Designing a nanobody against an Aquimarina DUF6973 protein

A methionine on a helix lies at the heart of this site on the target, a DUF6973 domain-containing protein from Aquimarina. Around it are leucines, charged side chains and loops bearing asparagines. Our binder is a nanobody of 122 residues.

The target sequence: MNIWRVIKGLAFKELRRLALLFIRHPLKIYPTFRATKETIAICDRLYDKVHHGHGPANAFRHALWNALIARHAYAITGNAEAAASWVKQFTDLHEELSPNNAIEKAMDLHNNRIGRELFLMNPENSTAAIMELIRSQVAEAVLISKQQDIKKYPNQLICIE

The starting nanobody: QVQLVETGGGLVQAGGSLRLSCAASGNIKYVLTRGWYRQAPGKQRELVAAIRISGDTEYADSVQGRFTISRDNAKNAVYLQMNSLTPEDTAVYFCNATVLSASSKRRAEDYWGQGTQVTVSS

Residues are numbered sequentially along each chain, without an antibody scheme. Every structure here is computed, and every effect comes from comparing predicted interfaces, with nothing measured.

At the outset, the binder's Tyr30 and Leu32 (CDR1), Ile53 (CDR2) and Leu100 (CDR3) gather around that methionine, the target's Met121. The binder's Arg52 and Arg107 form salt bridges with the target's Glu117 and Glu140, respectively. Each variant is built on the running best and compared with it.

1. Could Ser54Glu boost the binder's affinity for the target? Yes, it is predicted to. The serine in CDR2 only grazes the target's Glu117 and Leu120, whereas glutamate lies against Leu120 and forms a salt bridge with Arg116. That pairing probably outweighs the like charge of nearby Glu117 and the loss of some packing by the binder's Arg52 and Arg106. This variant becomes the running best.

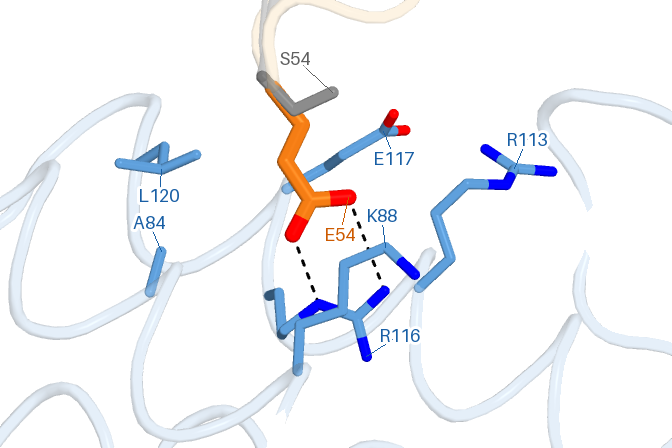
Ser54Glu near the target's Arg116, Glu117 and Leu120, with the old side chain in gray, the new one in orange and target residues in blue. Each close-up shows one of several predicted models, with close polar atoms joined by dashes; the description keeps to bonds found in a majority of the models.

2. Is complex formation favoured or disfavoured by Leu100Tyr/Ser103Arg, both in CDR3? Favoured, in the prediction. Leucine at 100 touches the target's Met121 and Gln137; tyrosine keeps Met121 and trades Gln137 for the hydrophobic Leu118. Position 103 has no lasting target contact before or after. Nearby, the binder's Lys105 gains a backbone hydrogen bond to the target's Gln156, and Arg107 gains one to the backbone of Ser136, though Arg52 loses its bond to Pro154. A better-seated loop may explain the gain, but neither replacement can claim it alone. Both are carried forward.

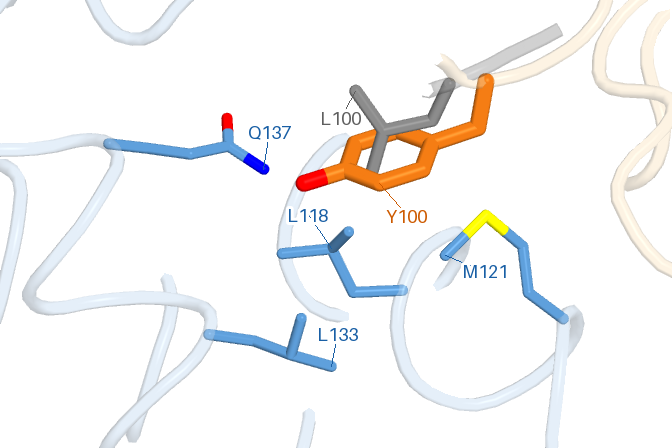
Leu100Tyr with the target's Leu118, Met121, Leu133 and Gln137.

3. Is Arg107Thr/Ala108Ile bad news for binding? Yes, predicted binding suffers badly. The arginine in CDR3 reaches the target's Ser136, Gln137, Glu140 and Asn155, while the short threonine holds on to none of them. Isoleucine at 108 presses against Asn155, which alanine only brushed. Lost reach at 107 is a plausible cause, although the two replacements cannot be separated. Neither is kept.

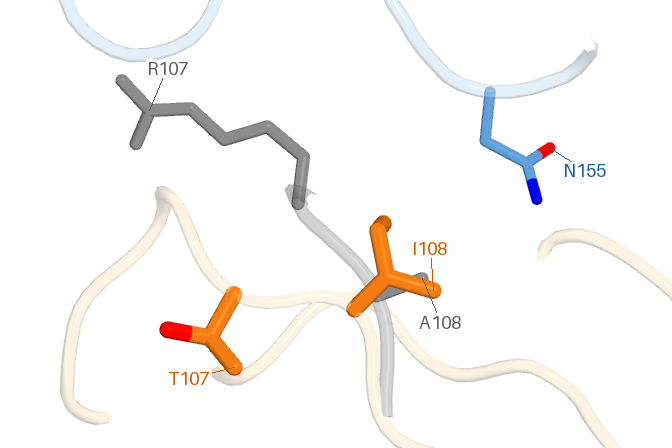
Arg107Thr/Ala108Ile near the target's Asn155, with the old binder laid onto the new pose.

4. Could Arg52Trp/Glu54Tyr strengthen the interaction? No, it is expected to weaken it greatly. In the running best, these CDR2 residues form complementary salt bridges, Arg52 with the target's Glu117 and Glu54 with its Arg116, and Arg52 also hydrogen-bonds to Asn155. With two bulky, neutral rings in their place, the binder cannot be positioned reliably, so there are no new contacts to read. Removing both charges from so charged a patch may be the trouble. The running best stands.

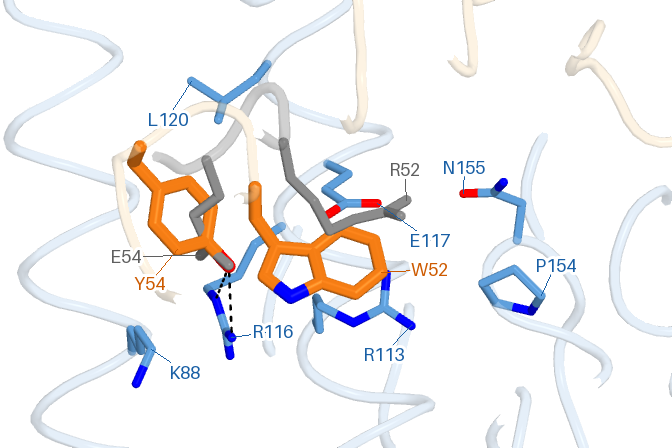
Arg52Trp/Glu54Tyr with the target's Arg113, Arg116, Glu117 and Asn155.

5. Does Leu32Trp favour or disfavour the complex? It is computed to favour it. Leucine in CDR1 meets the target's Met121 and Asn155. Tryptophan keeps both and extends over Ile114, Glu117 and Leu118, so its broad ring probably covers hydrophobic surface that leucine left open. The binder's neighbouring Tyr30 also gains a hydrogen bond to the target's Asn122. This variant is the new running best.

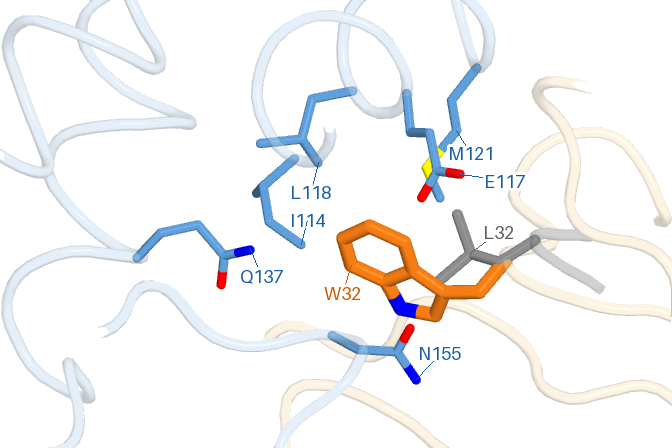
Leu32Trp with the target's Ile114, Glu117, Leu118, Met121 and Asn155.

6. Should we worry about Tyr30Gly/Lys105Leu? Yes, modelled binding falls sharply. Tyrosine rests against the target's Met121 and Asn122, but glycine, lacking a side chain, scarcely reaches Met121. At 105, the backbone hydrogen bond moves from the target's Gln156 to Gln137. The whole binder shifts, and its Tyr100 leaves Leu118. Losing the ring at 30 could loosen the grip on the methionine, though the replacement at 105 may share the blame. Both are dropped.

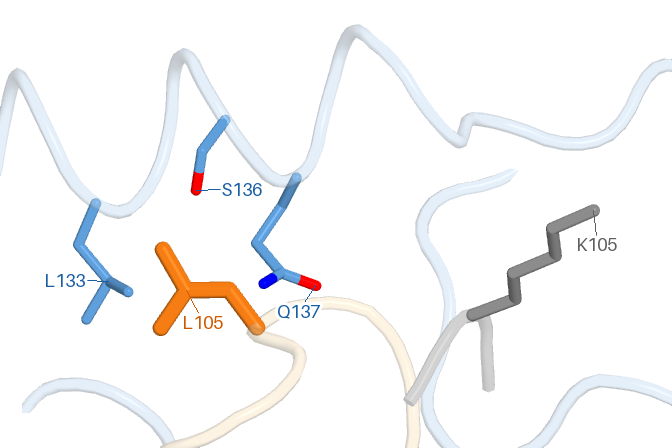
Lys105Leu near the target's Leu133, Ser136 and Gln137, with the old binder laid onto the new pose.

7. Could Thr98Pro tighten binding? No, the prediction is far weaker binding. Threonine, at the base of CDR3, makes only glancing contact with the target's Asn155, and proline makes no steady contact. The larger changes lie elsewhere: the binder's Tyr100 loses both Leu118 and Met121, and Arg52 loses Arg113. Proline restricts the backbone and lacks an amide hydrogen, so it may distort the strand that presents the loop. Threonine stays.

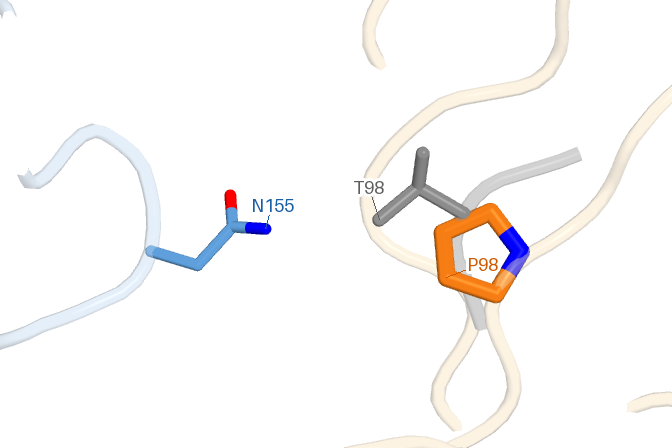
Thr98Pro beside the target's Asn155.

8. Is complex formation helped or hindered by Tyr30Phe? Neither; predicted binding is about the same. Phenylalanine keeps the ring against the target's Met121 but, with no hydroxyl, gives up the hydrogen bond to Asn122. The binder's Lys29 also leaves Asn122. Contact with that asparagine therefore seems dispensable while the ring remains. With nothing gained, the running best keeps its tyrosine.

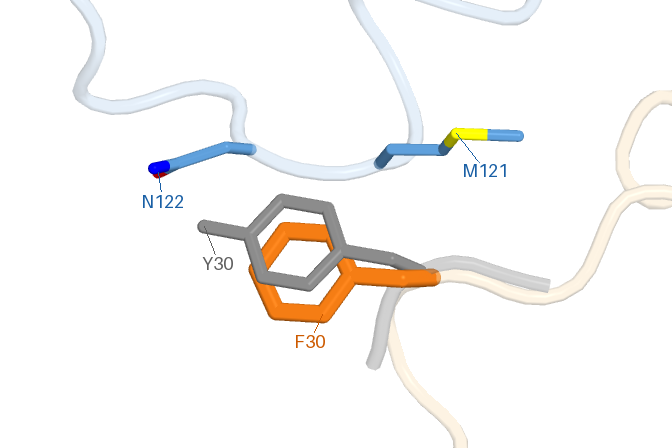
Tyr30Phe with the target's Met121 and Asn122.

9. Does Tyr30Phe/Tyr100Val spell trouble for binding? Yes, the computed loss is large. Phe30 again keeps the target's Met121 and loses Asn122. Tyr100 in the running best spans Leu118, Met121 and Leu133, but valine reaches only Met121, and the binder's Lys105 loses its backbone bond to Gln156. Since Tyr30Phe alone is neutral, suspicion falls on valine, by itself or in this combination; it may simply be too small. The variant is set aside.

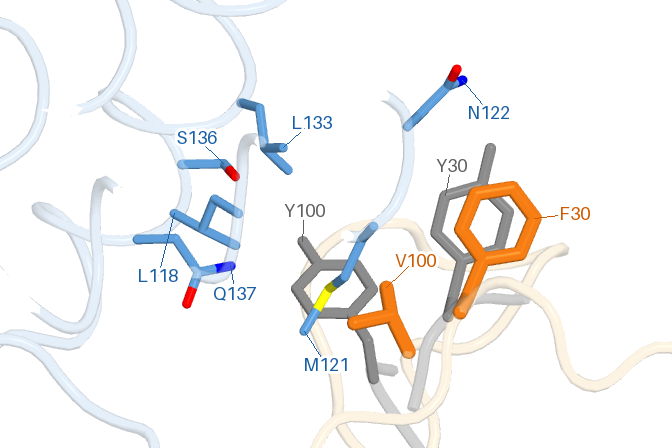
Tyr30Phe/Tyr100Val with the target's Leu118, Met121, Asn122 and Leu133.

10. Could Arg107Met raise affinity? No, it is expected to stay level. In the running best, the arginine hydrogen-bonds to the target's Gln137 and the backbone of Ser136, and lies against Glu140 without the earlier salt bridge. Methionine forms neither hydrogen bond, yet lies along all three residues. This suggests that a side chain long enough to cover the surface matters more here than charge. Arginine is retained.

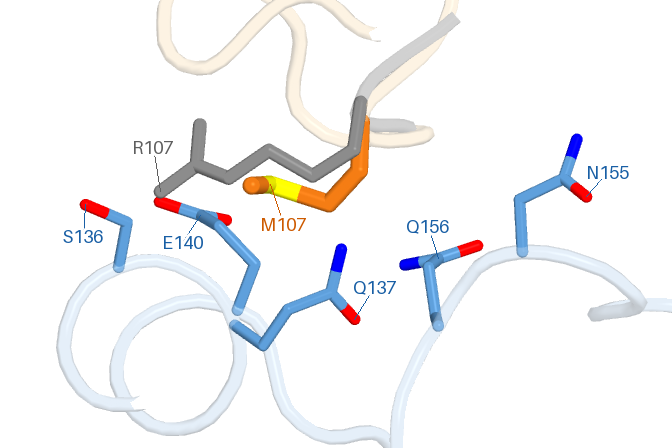
Arg107Met with the target's Ser136, Gln137 and Glu140.

11. Is the complex favoured or disfavoured by Arg107Tyr? Neither, as modelled. Tyrosine loses arginine's hydrogen bond to the target's Gln137, but preserves the one to the Ser136 backbone and still rests against Gln137 and Glu140. Three chemically different side chains thus perform alike, apparently because each has the reach. The running best is unchanged.

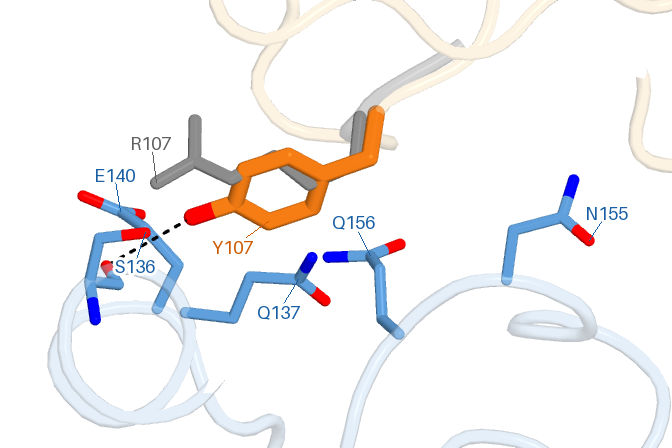
Arg107Tyr with the target's Ser136, Gln137 and Glu140.

12. Is Glu54Lys/Arg106Gln bad news for the interaction? Yes, predicted binding is far poorer. Glu54 pairs with the target's Arg116, while the binder's Arg106 only skims Asn155 and Gln156. The variant yields no trustworthy arrangement of the two proteins. Lysine would bring a positive charge toward the target's Arg116 and Arg113, so repulsion is a reasonable guess, though a role for position 106 cannot be excluded. Neither replacement is adopted.

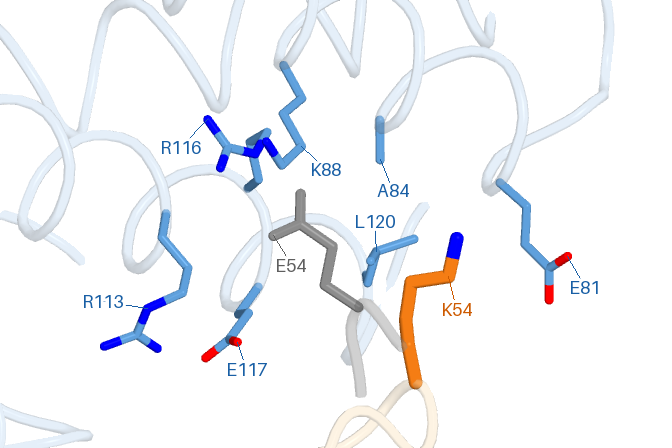
Glu54Lys with the target's Arg113, Arg116, Glu117 and Leu120.

13. Could Trp32His/Arg106Leu improve binding? No, it is predicted to reduce it severely. Histidine hydrogen-bonds to the target's Glu117 and still touches Met121, but surrenders tryptophan's contacts with Ile114, Leu118 and Asn155. Leucine at 106 settles against Gln137, where arginine lightly met Asn155 and Gln156. The binder moves, and its Tyr100 exchanges Leu118 for Asn155. A smaller, polar ring probably suits the hydrophobic patch poorly, although Leu106 may contribute too. The running best holds.

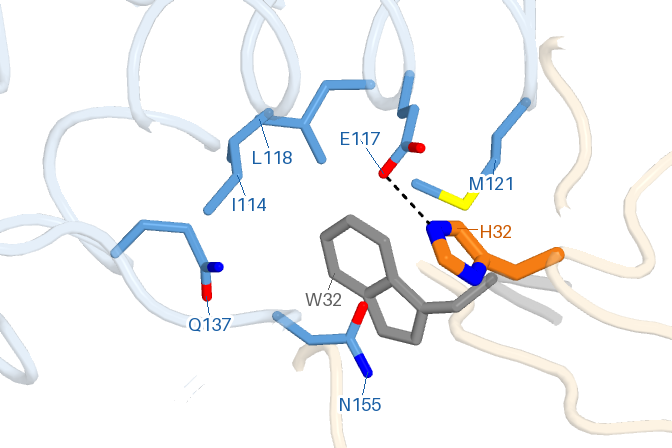
Trp32His with the target's Ile114, Glu117, Leu118 and Met121.

14. Does Tyr100Ile help or hinder complex formation? Neither; the computed result is roughly unchanged. Isoleucine keeps the target's Met121 but loses Leu118 and Leu133, just as valine does. Here, however, the binder's Arg106 gains a salt bridge with the target's Glu140, which may compensate. The contacts at 100 alone do not explain why the two variants differ so much. Tyrosine remains.

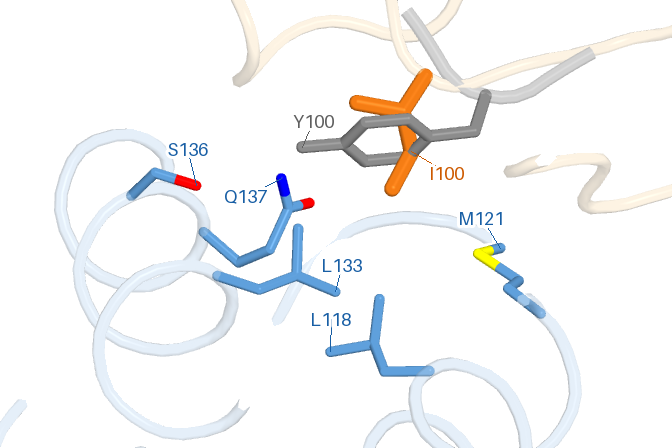
Tyr100Ile with the target's Leu118, Met121 and Leu133.

15. Is Val31Leu a problem for binding? Yes, modelled binding declines. Valine in CDR1 is only just in touch with the target's Met121, and leucine has no persistent contact. The binder's Tyr30 loses its hold on Asn122, and Glu54 its packing against Glu117. Tyr30Phe loses Asn122 without penalty, so these changes explain little; valine may instead support the loop's shape between Tyr30 and Trp32. It is left in place.

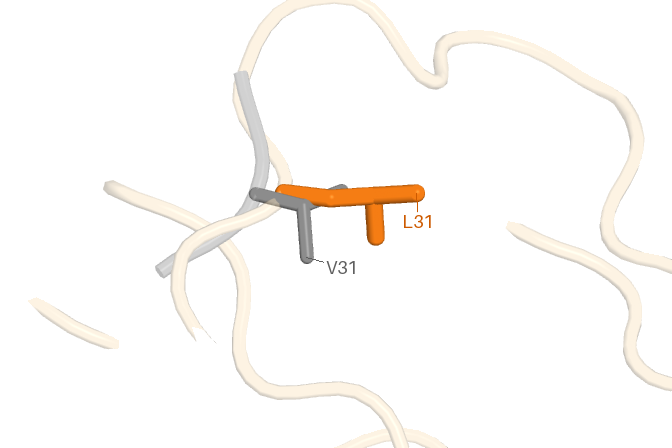
Val31Leu, with no target residue close enough to be drawn.

The overall best is variant 5, which carries Leu32Trp/Ser54Glu/Leu100Tyr/Ser103Arg. It is predicted to bind far better than the start, with a confidently modelled interface.

Its sequence: QVQLVETGGGLVQAGGSLRLSCAASGNIKYVWTRGWYRQAPGKQRELVAAIRIEGDTEYADSVQGRFTISRDNAKNAVYLQMNSLTPEDTAVYFCNATVYSARSKRRAEDYWGQGTQVTVSS

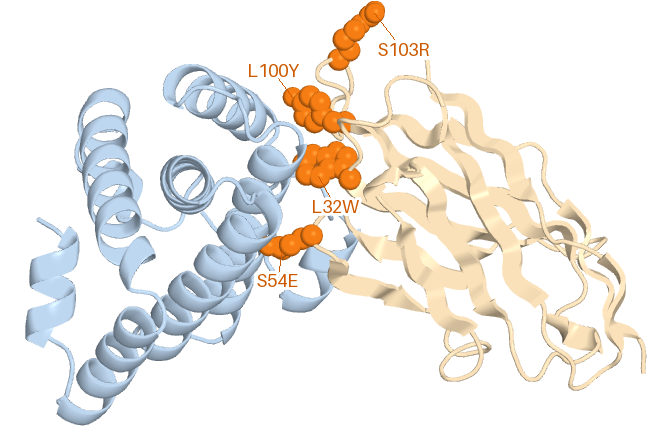
The whole final complex, with the target in pale blue, the binder in pale orange and side chains that differ from the start as orange spheres.

What, then, does this target want? The predictions favour hydrophobic cover around its Met121: from the binder, tryptophan at 32 reaching Ile114 and Leu118, an aromatic ring at 30, the unchanged Ile53, and tyrosine or isoleucine at 100. Beside this patch they favour complementary charges, with the binder's Glu54 facing the target's Arg116 and its Arg52 facing Glu117. At binder position 107, arginine, methionine and tyrosine all serve to reach the target's Ser136, Gln137 and Glu140.

The predictions argue against proline at binder position 98 and leucine at 31, even though both positions hardly meet the target. On the less direct evidence of paired replacements, they also discourage small side chains at 30, 100 or 107, histidine at 32, and removing or reversing the charges in CDR2.